Q: The target is a CPCC family cysteine-rich protein from Bacillales, with this sequence: MHRFNCPCCNYPTLEERRGWEICCLCNWEDDGKDDPLADKVWGGPNPDYSLTEARENFKKRYIMYRDRRRILKQTNKEIQTKRNLINAFEKLRTANNESTQQIWQEIDSFEKELYKLN

The starting design is a 77-residue minibinder: SEALRQLLKKELKEALQEVFKQGFSKESNKEARKLSRHLKHKLGLSETEEEYQKLRAKSIKEFSELMAKLKARKAAQ

In silico complex, binder last:
Amino acid sequence: MHRFNCPCCNYPTLEERRGWEICCLCNWEDDGKDDPLADKVWGGPNPDYSLTEARENFKKRYIMYRDRRRILKQTNKEIQTKRNLINAFEKLRTANNESTQQIWQEIDSFEKELYKLN
Amino acid sequence: SEALRQLLKKELKEALQEVFKQGFSKESNKEARKLSRHLKHKLGLSETEEEYQKLRAKSIKEFSELMAKLKARKAAQ
Repeated sequence: MHRFNCPCCNYPTLEERRGWEICCLCNWEDDGKDDPLADKVWGGPNPDYSLTEARENFKKRYIMYRDRRRILKQTNKEIQTKRNLINAFEKLRTANNESTQQIWQEIDSFEKELYKLN
Repeated sequence: SEALRQLLKKELKEALQEVFKQGFSKESNKEARKLSRHLKHKLGLSETEEEYQKLRAKSIKEFSELMAKLKARKAAQ
């Protein structure tokens, strides 16, 4: 399985880069923006957000957005599921070959749960 | 089923890009983004070939209807 890191959250939630996929963790839509232009706002699918701001928002609140309505829309269960997903991605960093398939099964389950909660 | 999932991902991306090419208003493009996000969300929930087939048919219909609506709105300005 080939995954690419989302430029906002830096976890492998994307199946390709520049494919306009929406990251399930941070909600960033990958239009191809990356570090050289991270501070720029250009009005694409992430309207008035720079990548820099989206990254800061995700670190604080598990979502790219600044507005209170979107932050409060996240339920406690959704946030816990995001924490579980992040932990599973972090386990991959030190996983051996034997555990990697199991961890990806956990990741798949948490991603499906996030989709169901929205 | 993987081939159908990849086809649908490509079609959703292309459908939104086609709307953006039309030069619609910011509000009209926002409607298209909302539809695209909704359909991408349903794609993430889909597991069976039947679910993918139903979603693909829904996606084709809804983007076709949205495009017609947005073109009519633009022509009425």

How does it sit on the target?

A: It uses two helices. On the first, binder R5, Q6 and K9 meet an acidic patch formed by target E15 and E21, while binder L16, Q17 and F20 gather around target W20. On the second, binder R33 rests against target P45 and P47, binder R37 and K40 reach target I22 and E29, and binder H41 and L45 lie by target Y115. All structures and binding outcomes here are computed predictions, not measurements.

Q: The first trial is R37T. Binder R37 lies against target I22, hydrogen-bonds to N27 and Y65, and forms a salt bridge with E29. Any binding benefit from threonine?

A: None. It's a predicted liability, and the variant has no reliable pose. Threonine is uncharged and probably too short to reach those partners. The starting design remains the baseline, the best so far, on which each substitution is made.

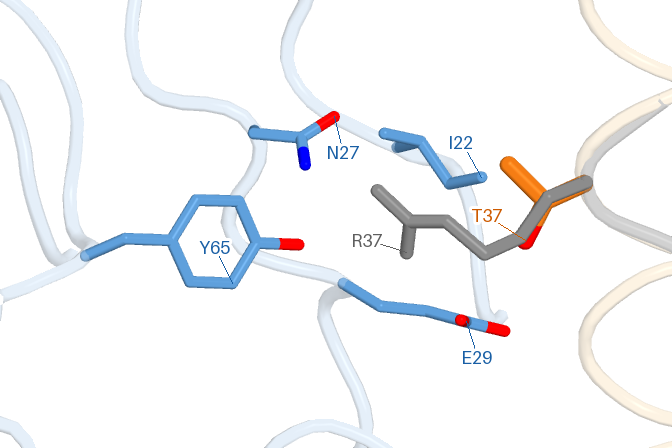
Binder R37T is overlaid on the baseline pose, with the old side chain gray, the new one orange, and target I22, N27, E29 and Y65 blue. In every panel, a dashed line is a polar contact in that particular model; the text goes by what most predictions agree on, which may be fewer bonds.

Q: Binder L45 rests on target Y115 and K116. Is the L45W variant predicted to be the better binder?

A: No, predicted worse, so leucine stays. The new contacts are uncertain, but tryptophan's large, rigid rings may fit poorly against this target helix.

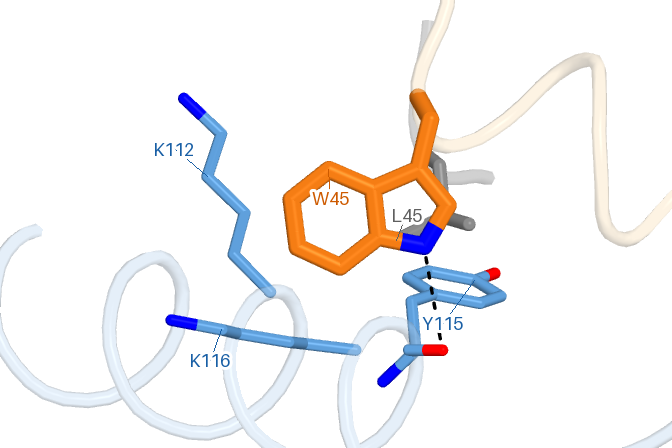
Binder L45W is shown with target K112, Y115 and K116.

Q: Binder K9 forms salt bridges with target E15 and E21. With K9N, does the binder become less sticky?

A: Yes, it is predicted to be less sticky, and no dependable pose emerges. Asparagine is shorter and neutral, so it likely gives up the attraction to those glutamates.

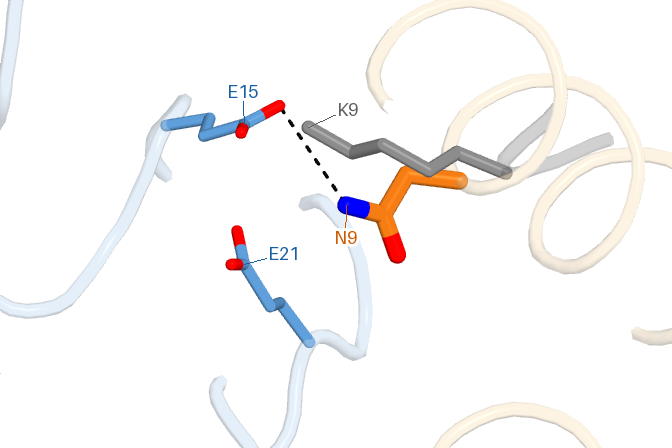
Binder K9N is shown with target E15 and E21.

Q: Binder K40 hydrogen-bonds to the backbone of target W20, touches I22 and pairs with E29. True or false: K40H makes a weaker binder.

A: True, predicted binding weakens. The variant's placement is unclear, but histidine, shorter and mostly neutral, probably cannot replace lysine's combination of reach and charge.

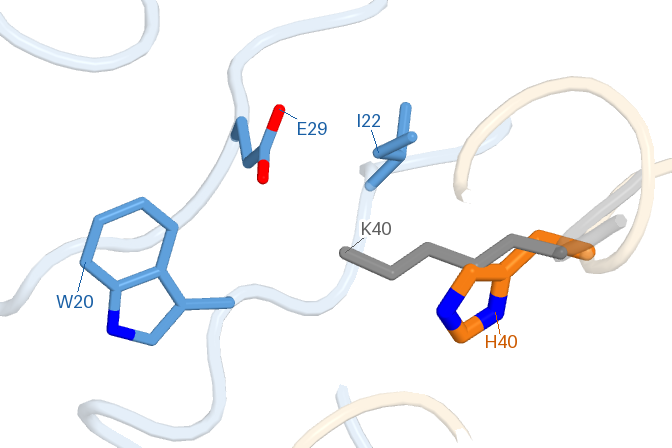
Binder K40H appears beside target W20, I22 and E29.

Q: K9R keeps a positive charge where the binder's lysine meets target E15 and E21. What consequence does it have for binding?

A: Binding is predicted to become weaker, with no trustworthy pose to explain why. Charge alone seems insufficient, and arginine's broad, flat tip may suit this patch less well than lysine's compact one.

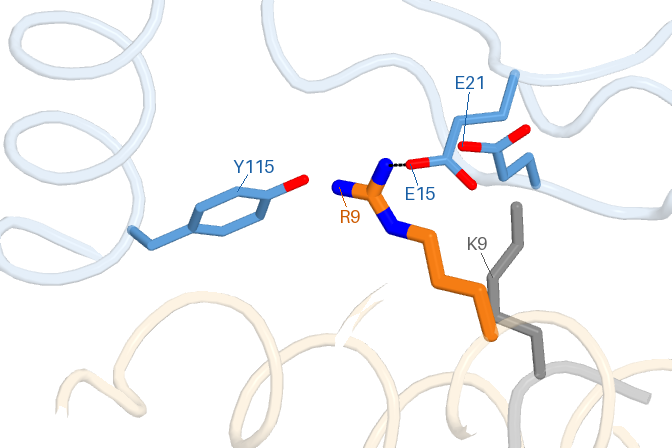
Binder K9R appears beside target E15, E21 and Y115.

Q: Binder G44, in the second helix, only grazes target K112 and Y115. Is binding better after G44A, or not?

A: Far better, by prediction, and G44A joins the baseline. The new methyl group settles against target Y115, though binder Q6 loses its hydrogen bond to target E15. Alanine plausibly fills a small gap by the aromatic ring. It also favors a helix more than flexible glycine does, which may steady the binding face.

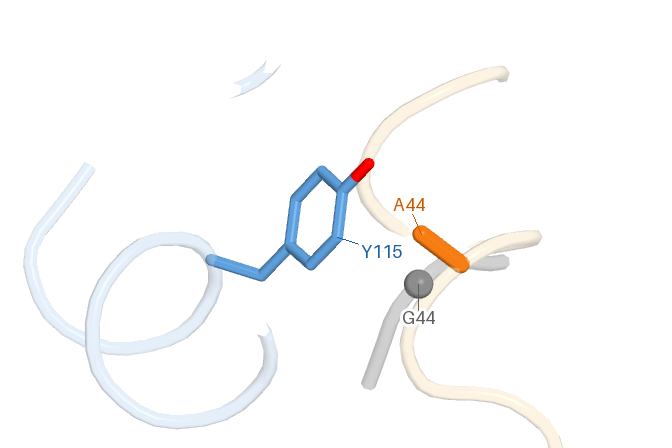
Binder G44A is shown with target Y115.

Q: Binder K34, also in the second helix, has no consistent contact with the target. Any benefit from K34E?

A: None. It's a large predicted liability, which the contacts don't explain, and the pose is uncertain. Reversing the charge might make the binder less compatible with the acidic target site, or disturb its own helix.

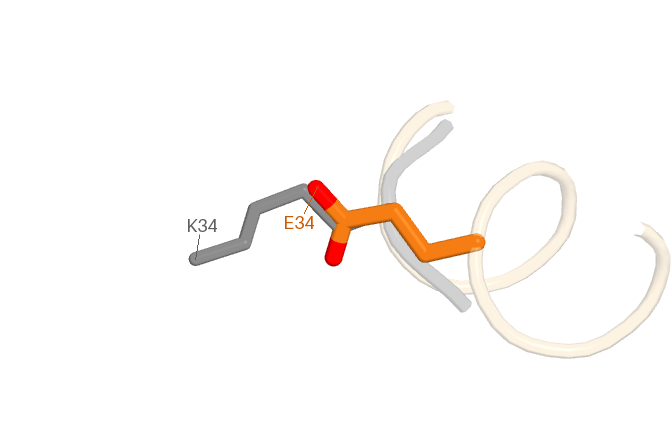
Binder K34E is shown with no target residue near enough to draw.

Q: Binder A44 now sits against target Y115. Is the A44S variant predicted to be the better binder?

A: No, predicted far worse, and it cannot be placed reliably. Serine is nearly as small, but its hydroxyl may be costly to bury against the ring, and it favors helices less. Alanine stays.

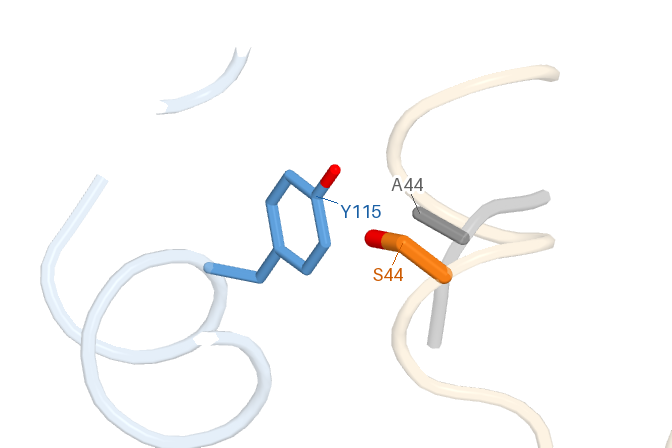
Binder A44S appears beside target Y115.

Q: In this baseline, binder F20 contacts target W20, G44 and P45. Does F20M make the binder less sticky?

A: Yes, far less sticky in the prediction, with no settled pose. Methionine is hydrophobic too, so the loss suggests that a flat, rigid ring fits between the tryptophan and the loop better than a flexible chain.

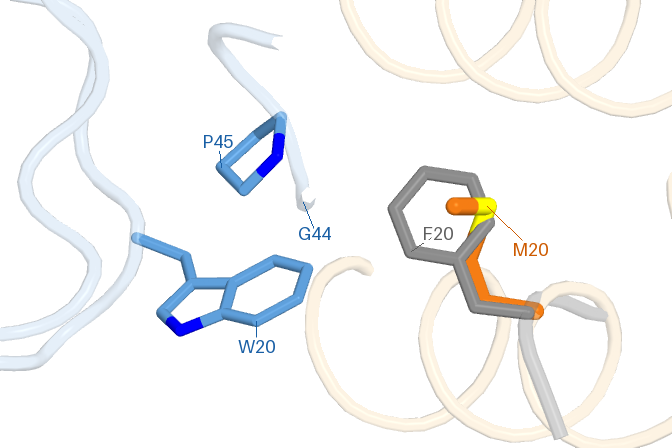
Binder F20M is overlaid on the baseline pose with target W20, G44 and P45.

Q: Binder K9 now pairs with target E16 as well as E15 and E21. True or false: K9T weakens binding.

A: True, it is predicted to become far weaker. The new contacts are unresolved, but threonine offers neither charge nor reach. Together with the asparagine and arginine variants, this suggests a preference for both lysine's charge and its shape.

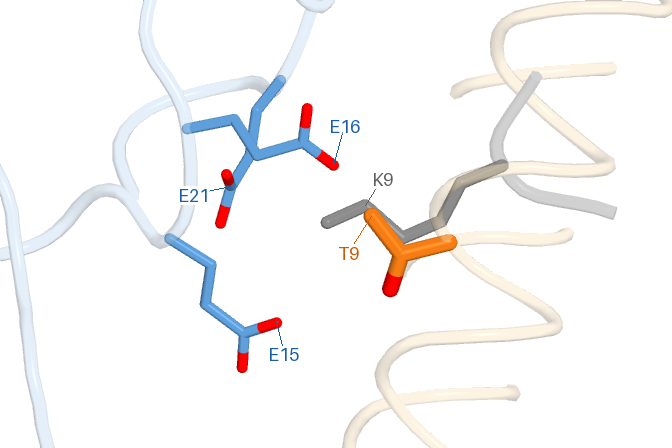
Binder K9T is shown with target E15, E16 and E21.

Q: Binder R37 still engages target I22, E29, Y65 and the backbone of N27. What does R37K do to binding?

A: Predicted binding becomes far weaker. Lysine still touches target I22 and hydrogen-bonds to N27, but the E29 salt bridge and Y65 hydrogen bond disappear. Arginine's guanidinium group can donate hydrogen bonds across a wider span, which probably lets it join partners that lysine cannot hold together.

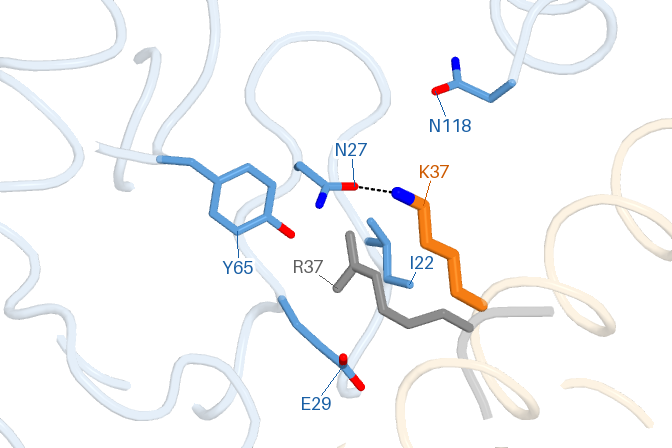
Binder R37K is shown with target I22, N27, E29, Y65 and N118.

Q: Binder R33 lies against target P45 and P47. Is binding better after R33K, or not?

A: Not better. It's predicted to be far worse, and the pose is doubtful. Lysine keeps the charge, so the difference may be shape: it lacks a flat end to lay against the proline rings.

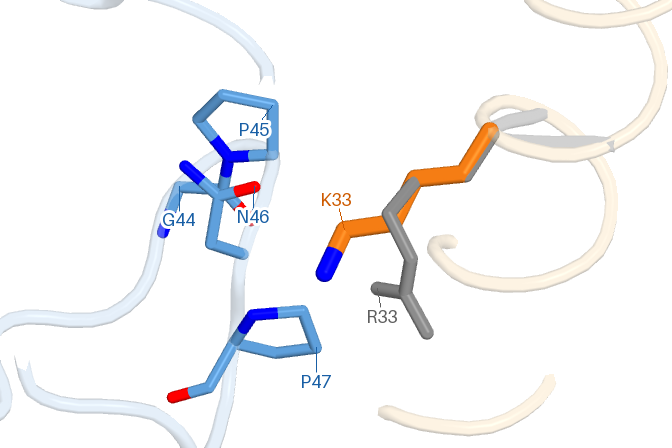
Binder R33K is overlaid on the baseline pose with target G44, P45, N46 and P47.

Q: Binder L16, in the first helix, touches target W20. Any benefit from L16I?

A: No predicted benefit, and no real harm. Isoleucine keeps the contact with target W20, and elsewhere binder L45 gains one with target K112. The tryptophan seems to accept either of these similarly sized hydrophobic side chains. The baseline keeps leucine.

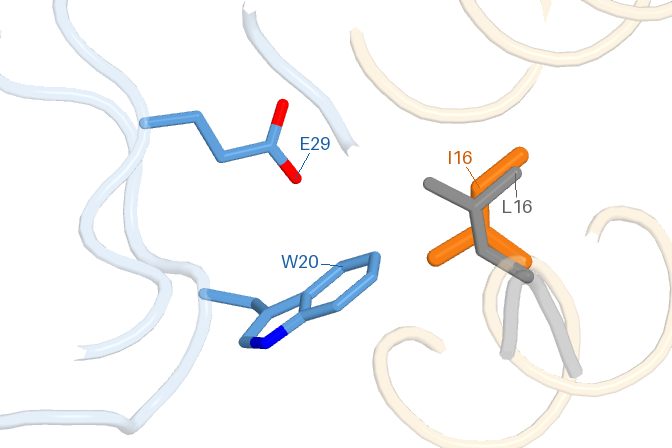
Binder L16I appears beside target W20 and E29.

Q: R33V puts valine where the binder's arginine meets target P45 and P47. Is this variant predicted to be the better binder?

A: Yes, predicted far better, and R33V joins G44A in the baseline. Valine rests on target P45, while binder K30 now lies against target P47 and forms a salt bridge with D48. Binder R37 gains a hydrogen bond to the backbone of target P45, although binder K13 loses one to the backbone of target R18. A compact, nonpolar side chain may let this loop settle against the helix in a way that long arginine and lysine do not.

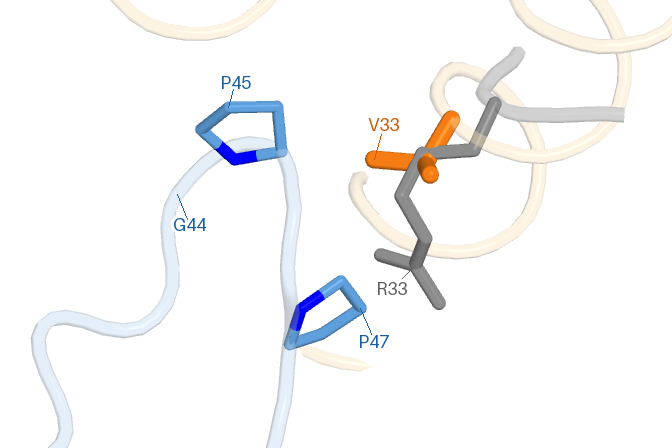
Binder R33V is shown with target G44, P45 and P47.

Q: Binder R37 now touches target I22, pairs with E29, and hydrogen-bonds to N46, Y65 and the backbones of N27 and P45. With R37H, is the binder less sticky?

A: Yes, it is expected to be far less sticky. Histidine touches target I22 and hydrogen-bonds to E29, but the salt bridge and the rest of the network are gone. Binder K13 also loses contact with target G19. The ring is probably too short to span arginine's partners.

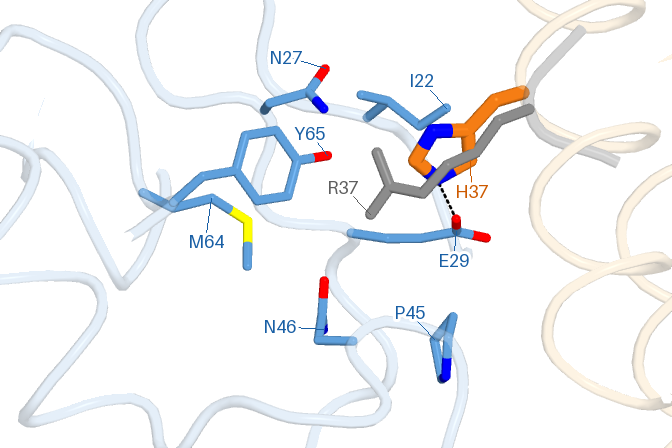
Binder R37H is shown with target I22, N27, E29, P45, N46, M64 and Y65.

Q: R37S replaces that same binder arginine, with its network around target E29, by serine. True or false: binding weakens.

A: True, predicted binding is far weaker, with no convincing pose. Like threonine, serine presumably lacks the length and charge to sustain the network. Arginine stays.

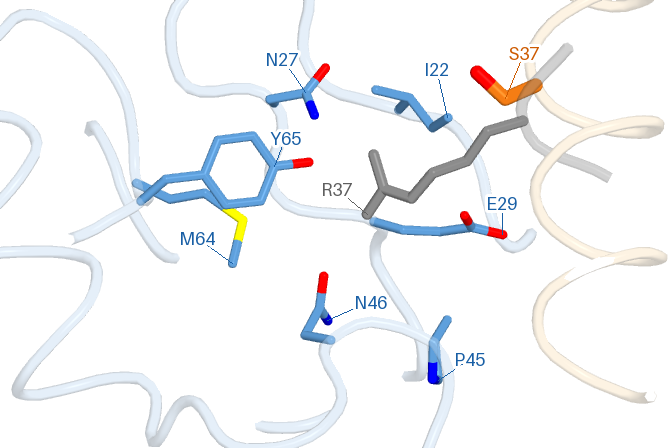
Binder R37S appears beside target I22, N27, E29, P45, N46, M64 and Y65.

Q: Which design comes out best overall?

A: G44A/R33V, which has a confidently modeled interface and is predicted to bind far better than the start. Its sequence is: SEALRQLLKKELKEALQEVFKQGFSKESNKEAVKLSRHLKHKLALSETEEEYQKLRAKSIKEFSELMAKLKARKAAQ

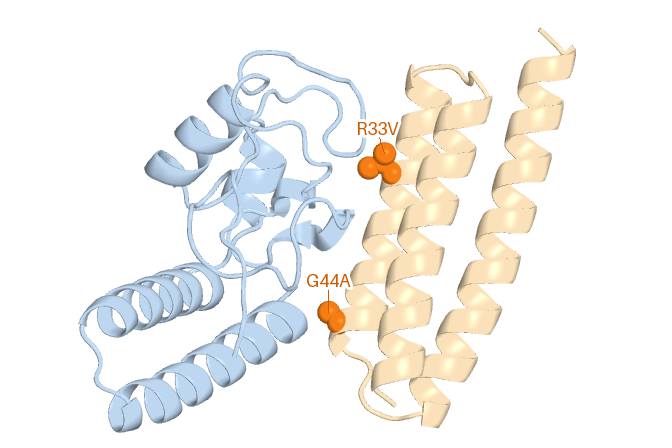
The whole complex shows the target in pale blue and the binder in pale orange, with the G44A/R33V side chains as orange spheres.

Q: What does this target want from a binder?

A: The predictions favor specific positive side chains facing its acidic residues. Binder R37 anchors a network around target E29, supported by binder K40, while binder K9 meets target E15 and E21. Every replacement tried at these binder positions fares worse, even exchanging lysine and arginine at 9 or 37.

Around those charges, the predictions favor closely fitted nonpolar groups. Target W20 is best served by phenylalanine at binder position 20, with leucine or isoleucine at 16. The target's proline loop prefers compact valine at binder position 33, with binder K30 reaching target D48. Target Y115 pairs best with alanine at binder position 44 and leucine at 45.

On the binder, the predictions argue against methionine at 20, long charged side chains at 33, glycine or serine at 44, and bulky tryptophan at 45. They also disfavor glutamate at 34, even though the lysine there makes no lasting contact with the target.